The target is a bacterial decarboxylase, or possibly one domain of it, with this sequence: MPYYVFKITQPNPMIKNLDMQQACEAYPEARELARSLRAQQEPGDKAIVKIVFAASLLEAEENLHETREKPILMEWEK

The binder is a nanobody, which starts as: QVQLQESGGGLVQAGGSLRLSCAVSGSIFSLLDFDWYRQAPGKQRELVASLRSSGRTEYADSVKGRFTITRDNAKNTVYLQMNSLKPEDTAVYYCHADRFTRRYGGIEDAYWGQGTQVTVSS

The two are predicted to dock like this:
Amino acid sequence: MPYYVFKITQPNPMIKNLDMQQACEAYPEARELARSLRAQQEPGDKAIVKIVFAASLLEAEENLHETREKPILMEWEK
Amino acid sequence: QVQLQESGGGLVQAGGSLRLSCAVSGSIFSLLDFDWYRQAPGKQRELVASLRSSGRTEYADSVKGRFTITRDNAKNTVYLQMNSLKPEDTAVYYCHADRFTRRYGGIEDAYWGQGTQVTVSS
């Protein structure tokens, strides 16, 4: 099931919490779930709902973590 | 980066009309799917209307025949035309946009506006 629907919170720049809601076989199923989750969010719920297309849950989680900006200064420390 | 800004809310008498706007900054406007949500005090958010990048629309049963979602690609703006307004339409209205590329490693882009207040008096 290559479409994973996540609820994502980031309480600070160093921590990103990934809460997998469901794996779906088709994009329309994932899109409908994402829209339903967004509609059900209570006031003050800061979670971001996103769909990820990946071959496995592990790959989906790795992709969501890799969206972080890399430190530019590391190349200059050499 | 994409930013959404709603406008056009206000106070209107029952039976009246308003048009909400959702202005989009950024270069990918025509690729986005749009939703309008609304949230009355103390209630869950409700999906009101959808417009896919393909042009396909959907509406909540409570607004069918009264509300129309459209877009103007030249102005990078999505509209919600609200006719025959009722007191139960009173809420903060939120624009939401998303885009998904169906390829391995693809992650959905998703954006919220800050909301615009609509108040319908009896």
């Amino acid at each position: 099931m290559p479409y994973y629907v996540f609820k994502i919170t980031q309480p600070n720049p160093m921590i990103k919490n990934l809460d997998m809601q469901q794996a779906c076989e088709a994009y329309p199923e994932a899109r409908e779930l994402a829209r339903s989750l967004r509609a059900q969010q209570e006031p003050g719920d800061k979670a971001i709902v996103k769909i990820v297309f990946a071959a496995s849950l592990l790959e989906a989680e790795e992709n969501l973590h890799e969206t972080r900006e890399k430190p530019i200064l590391m190349e200059w420390e050499k | 980066q994409v930013q959404l800004q709603e406008s056009g809310g206000g106070l209107v008498q029952a039976g009246g009309s308003l048009r909400l706007s959702c202005a989009v900054s950024g270069s990918i406007f025509s690729l986005l799917d749009f939703d309008w949500y609304r949230q009355a005090p103390g209630k869950q958010r409700e999906l009101v209307a959808s417009l896919r990048s393909s042009g396909r629309t959907e509406y909540a049963d409570s607004v069918k025949g009264r509300f129309t979602i459209t877009r103007d690609n030249a102005k990078n703006t999505v509209y919600l035309q609200m006719n025959s307004l009722k007191p139960e339409d009173t809420a903060v209205y939120y624009c939401h946009a998303d885009r998904f590329t169906r390829r391995y490693g693809g992650i959905e882009d998703a954006y919220w506006g800050q909301g615009t207040q609509v108040t319908v008096s009896s």

The site on the target includes a positively charged helix, bearing R31, R35 and R38, and a strand running from V49 to F53, with aromatic Y3 and Y27 nearby. The starting nanobody meets the arginines with acidic side chains and lays its CDR3 loop along the strand.

Residues are numbered sequentially along each chain, not by an antibody scheme, and all mutations are in the binder. Every structure and outcome here comes from computation, and none has been checked by experiment. Each candidate is built on, and compared with, the template: the best design so far.

## Candidate 1: Moving an aromatic ring

In CDR3, Y104 rests on target A55, and G106 makes a backbone hydrogen bond with target F53. What happens with Y104→S and G106→F?

Prediction: Binding is weaker, and the template stays. The binder cannot be placed reliably, so no contacts are available to explain the loss.

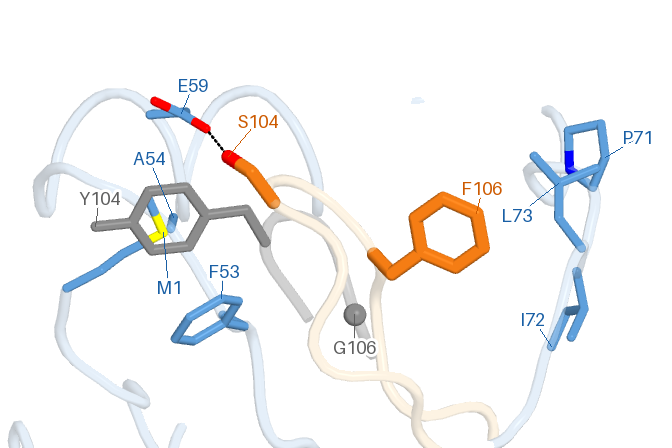
Y104→S and G106→F near target M1, F53, A54 and E59, with old side chains gray, new ones orange and target residues blue. In every panel, a dashed line is a polar contact in that particular model; a bond that most other predictions lack is treated as absent in the text.

## Candidate 2: All three loops

Binder D33 forms a salt bridge with target R31, while R52 presses a like charge against it. F100 touches target Y3, Y27 and I51 through F53, and I107 touches target V52, N63 and L64. How do D33→N, R52→K, F100→M and I107→P fare?

Prediction: The set is expected to reduce affinity and is dropped. The binding geometry is uncertain, though proline may distort the stretch of CDR3 that follows the target strand.

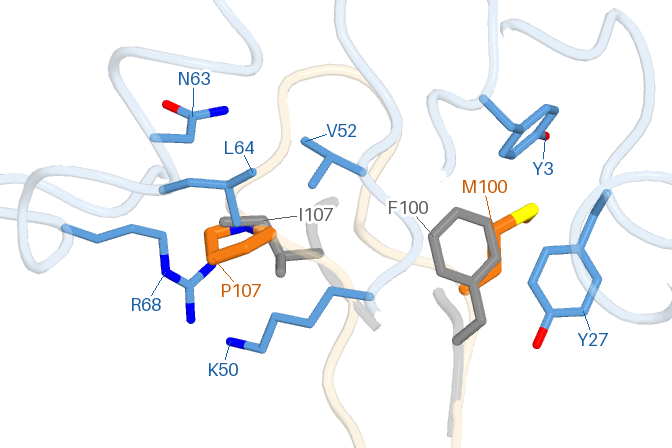
F100→M and I107→P with target Y3, Y27, V52, N63 and L64.

## Candidate 3: Adding acids

Binder L31 has no lasting contact, R52 lies against target R31, and A110 grazes target R38 and V49. What should L31→M, R52→E and A110→D do?

Prediction: Affinity increases, and all three mutations enter the template. E52 forms a salt bridge with target R31, as does binder D35, while D110 bridges target R38 and K50. Turning repulsion into attraction and pairing more charges probably explains the gain, although no mutation is tested alone.

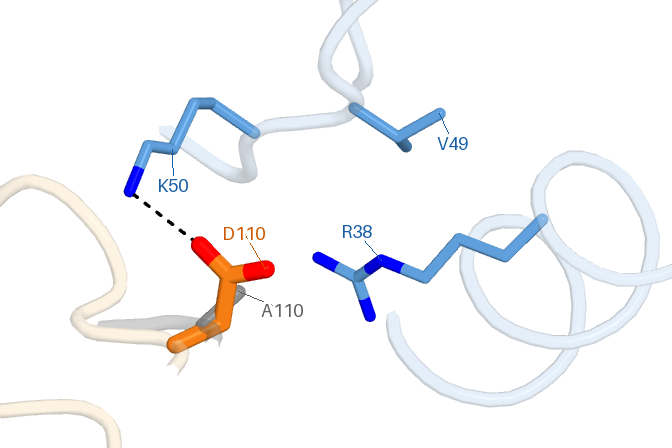
A110→D beside target R38, V49 and K50.

## Candidate 4: Resizing CDR3 side chains

Binder D98 hydrogen-bonds to target Y27 and pairs with target R31. R99 brushes target E77, and Y104 now lies across target F53, A54 and A55. Do D98→E, R99→G and Y104→W help or hurt?

Prediction: They are predicted to destabilize the complex and are not kept. No dependable binding arrangement emerges, leaving the cause open.

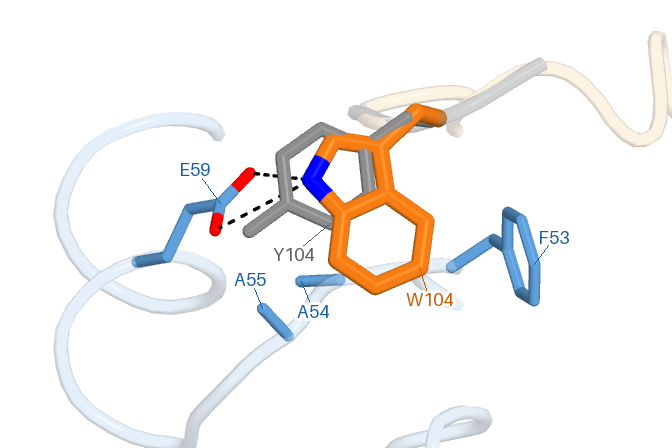
Y104→W with target F53, A54, A55 and E59.

## Candidate 5: Bulk at helix and strand

Binder D33 pairs with target R31, and D35 with target R31 and R35. The G105 backbone bonds to target F53, N63 and K70, while I107 nestles among target K50, V52, N63 and L64. What follows from D33→Y, D35→E, G105→L and I107→H?

Prediction: Binding is much weaker, so the template stands. The new contacts cannot be modelled with confidence, but the mutations may disturb charge pairing and strand pairing at once.

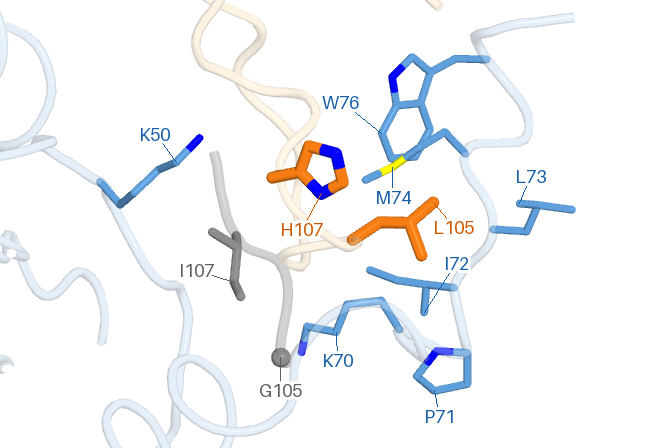
G105→L and I107→H, laid onto the template's pose, with target K50, K70 through M74, and W76.

## Candidate 6: Amide, glycine and proline

Binder D33 lies against target R31 in a salt bridge. R102 skims target Y3, Y27 and F53, and Y104 covers target F53 through A55. What is the effect of D33→N, R102→G and Y104→P?

Prediction: The trio is expected to enhance affinity and is carried forward. N33 still touches target R31 without the salt bridge, G102 grazes target F53, and P104 rests on target M1. Binder E108 gains a hydrogen bond to target Y27. Glycine and proline often suit turns, so they may help CDR3 adopt its bound shape.

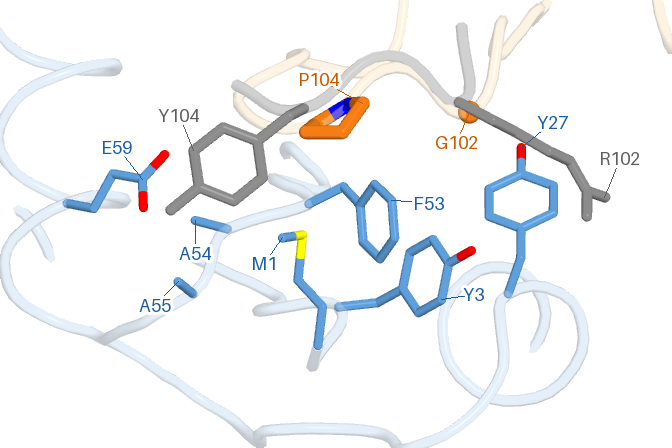
Y104→P and R102→G among target M1, Y3, Y27 and F53 through A55.

## Candidate 7: A more acidic CDR3

Binder R99 and Y111 have no stable partner on the target, while G106 bonds backbone to backbone with target F53. How does the complex respond to R99→D, G106→E and Y111→N?

Prediction: Affinity decreases sharply, and the set is discarded. E106 keeps the backbone bond, and D99 and N111 remain unengaged, but binder D110 loses its salt bridge to target K50. That hardly explains so large a drop; position 106 may also need a backbone shape that comes most easily to glycine.

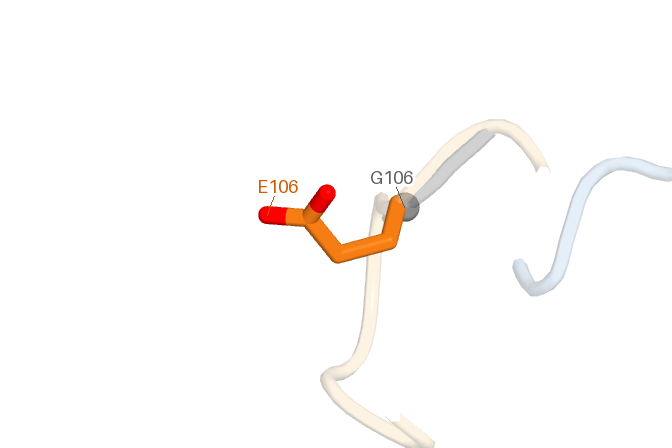
G106→E, with no target residue near enough to draw.

## Candidate 8: Conservative swaps

Binder D35 bridges target R31 and R35, and D110 bridges target R38 and K50. F100 sits against target Y3, Y27 and F53, while D109 has no regular contact. Do changes as small as D35→E, F100→Y, D109→E and D110→E matter?

Prediction: Together they are predicted to destabilize the complex, and none is retained. E110 keeps both bridges, but E35 loses target R35 and Y100 loses target F53. An extra methylene or hydroxyl may be enough to upset a close fit.

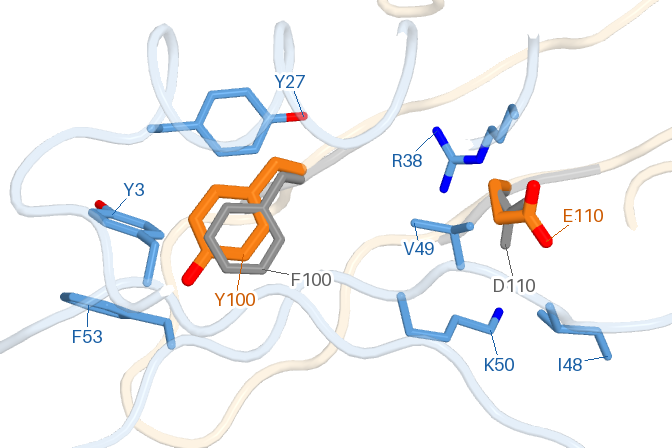
F100→Y and D110→E with target Y3, Y27, R38, K50 and F53.

## Candidate 9: Leucine among aromatics

Binder F100 contacts target Y3, Y27 and F53, R103 only brushes that F53, and D109 holds no steady contact. What about F100→L, R103→S and D109→E?

Prediction: Binding is weaker, leaving the template unchanged. All three positions keep the same contact pattern, which therefore offers no explanation. Leucine may simply fill the aromatic patch less well than a flat ring.

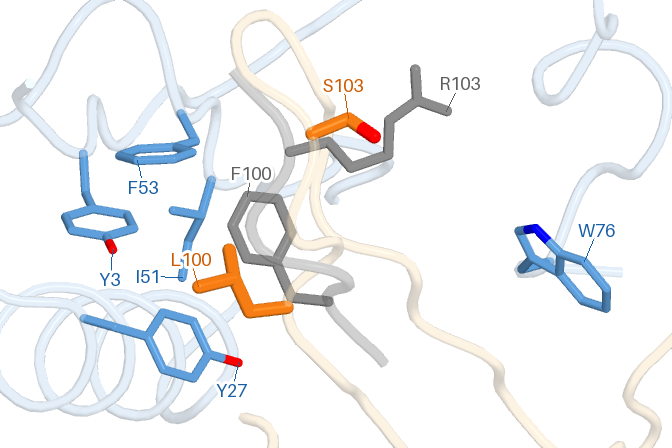
F100→L and R103→S near target Y3, Y27, I51, F53 and W76.

## Candidate 10: A charge reversal and a ring

Binder R103 lightly touches target F53, whose backbone bonds to binder G106. Where do R103→D and G106→F lead?

Prediction: Affinity decreases, and both are dropped. D103 keeps the light touch and F106 the backbone bond. The contacts reveal no cause, though the result fits a preference for glycine at 106.

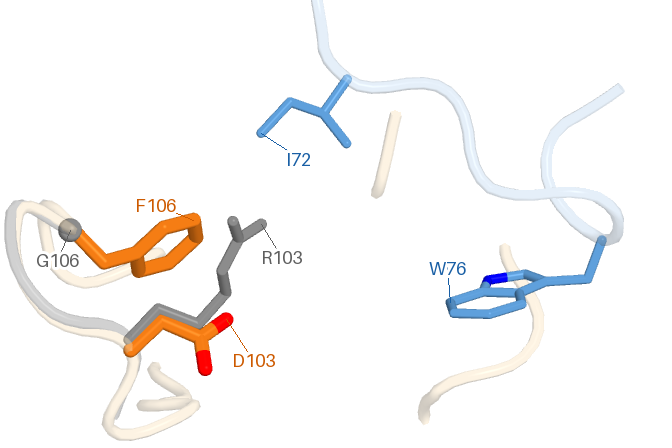
G106→F and R103→D with target I72 and W76.

## Candidate 11: Two hydroxyl groups

Binder R99 has no persistent contact, and G106 pairs with the backbone of target F53. What do R99→T and G106→Y bring?

Prediction: This pair is expected to reduce affinity, so the template holds. T99 just reaches target Y27, and Y106 preserves the backbone bond. Again, replacing glycine may strain the loop.

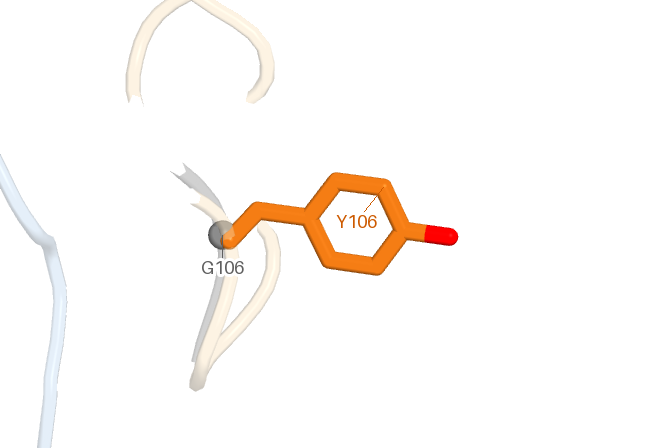
G106→Y, with no target residue within drawing range.

## Candidate 12: Replacing two arginines

Binder R99 remains unengaged, and R103 makes only glancing contact with target F53. How do R99→Y and R103→T turn out?

Prediction: Binding is stronger, and both join the template. Y99 has no steady contact, and T103 still only grazes target F53. Elsewhere, binder R45 gains a hydrogen bond to the backbone of target R38, and binder D110 settles against that arginine. The benefit may be indirect. Charge removal alone is a doubtful explanation, since other replacements of either arginine appear in losing candidates.

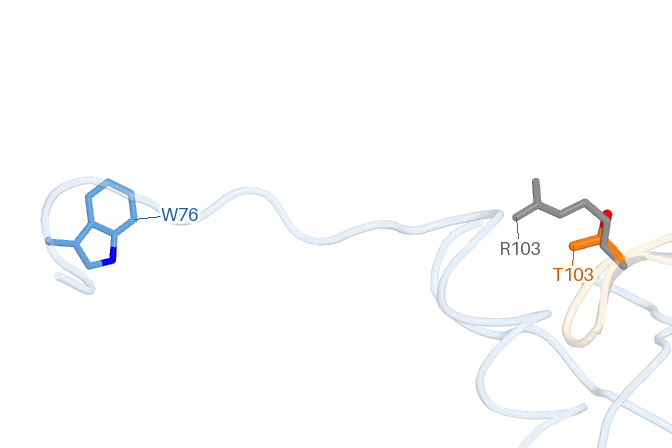
R103→T beside target W76.

## Candidate 13: Two smaller, one larger

Binder S50 hydrogen-bonds to target R35, I107 lies on target K50, V52 and L64, and D110 bridges target R38 and K50. What comes of S50→G, I107→V and D110→Y?

Prediction: They are predicted to destabilize the complex severely and are set aside. G50 loses the hydrogen bond, and Y110 trades both salt bridges for contact with target I48 and K50. V107 keeps its partners, so the lost polar interactions are the likelier cause.

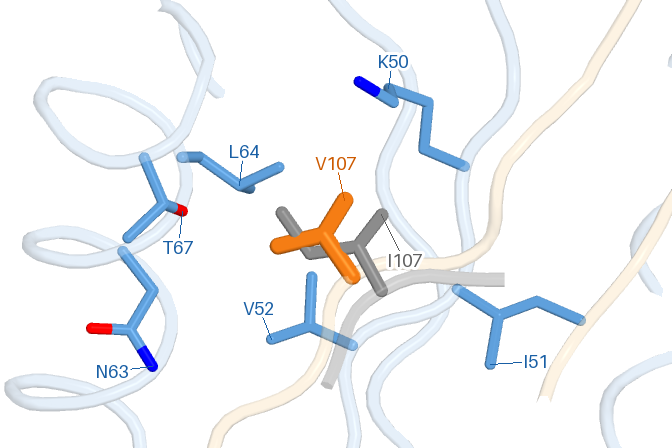
I107→V among target K50, V52, N63, L64 and T67.

## Candidate 14: Relocating acids

Binder D98 forms a salt bridge with target R31, whereas L32, S54 and T101 have no consistent target contact. Which way do L32→Y, S54→D, D98→S and T101→D tip the balance?

Prediction: Affinity increases, and this candidate becomes the template. S98 scarcely reaches target R31, and the other three remain unengaged. Target R35 gains a salt bridge with binder E52 and contact with binder D35, while losing its bonds to binder S50 and E58. This rearrangement, or the added net negative charge, may help, but the contacts give no clear answer.

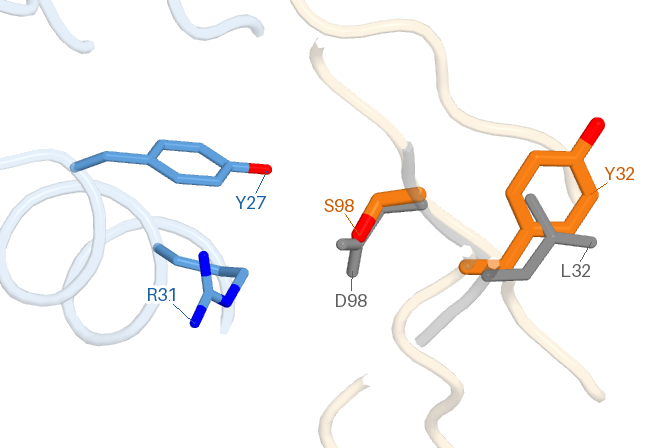
D98→S and L32→Y with target Y27 and R31.

## Candidate 15: Exchanging hydrophobic residues

Binder F34 skims target R35, F100 meets target Y3, Y27 and F53, and I107 rests on target V52, L64 and T67. What should we expect from F34→Q, F100→M and I107→W?

Prediction: Binding is far weaker, and the template is retained. Q34 grazes target R31, and M100 keeps its aromatic neighbors. W107 leaves target L64 and T67 for N63, E69 and K70, and binder D35 switches from target R35 to R31. Tryptophan may be too large for isoleucine's niche, though the other mutations could contribute.

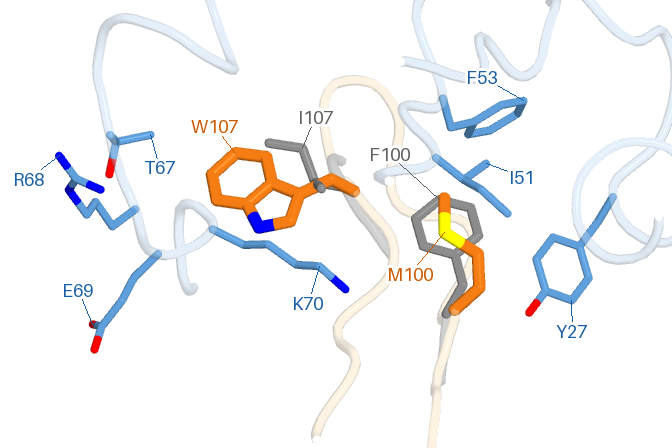
I107→W and F100→M with target Y27, F53 and T67 through K70.

## Candidate 16: Charges across the loops

Binder N33 touches target R31, E52 bridges target R31 and R35, and Y99 brushes target Y27. The G105 backbone bonds to target F53 and N63. What results from N33→H, E52→D, Y99→R and G105→E?

Prediction: The set is expected to reduce affinity greatly and is not adopted. H33 adds contact with target Y27, while D52 and R99 keep their partners. E105 loses both backbone bonds and approaches target E59. Broken strand pairing and repulsion between acids probably account for the loss.

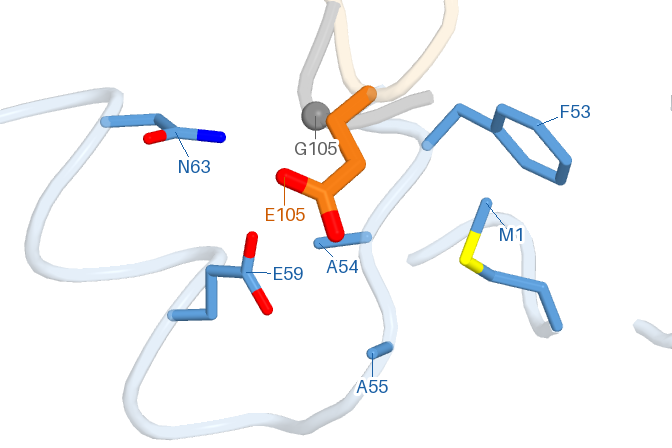
G105→E near target F53, E59 and N63.

## The resulting design

Candidate 14 is the best overall, with far stronger predicted binding than the starting nanobody. It carries L31→M, L32→Y, D33→N, R52→E, S54→D, D98→S, R99→Y, T101→D, R102→G, R103→T, Y104→P and A110→D.

Its sequence is: QVQLQESGGGLVQAGGSLRLSCAVSGSIFSMYNFDWYRQAPGKQRELVASLESDGRTEYADSVKGRFTITRDNAKNTVYLQMNSLKPEDTAVYYCHASYFDGTPGGIEDDYWGQGTQVTVSS

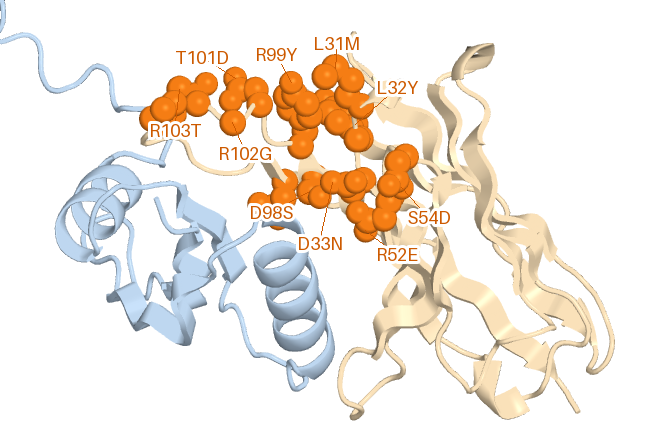
The whole complex, with the target pale blue, the binder pale orange and side chains that differ from the start as orange spheres.

## What does this target want?

The predictions favor acids facing the target's positive charges: binder E52 at target R31 and R35, D35 at target R35, E108 at target R38, and D110 at target R38 and K50. Binder Y37, H96 and W112 supply rings around that same R38. Not every salt bridge seems necessary, since neutral residues serve at binder positions 33 and 98.

Along the strand, they favor binder G105 and G106 bonding to the backbone of target F53, and binder E108 to that of target I51. On either side, binder F100 suits the target's Y3, Y27 and F53, and medium-sized, hydrophobic I107 suits the target's V52, L64 and T67. Glycine at 102 and proline at 104 may support this loop shape.

Because the mutations come in groups, these preferences are inferences. With that caution, the predictions argue against replacing binder G105, G106, F100 or I107, lengthening D35, removing the acid at 110, or setting a positive charge at 52 against target R31.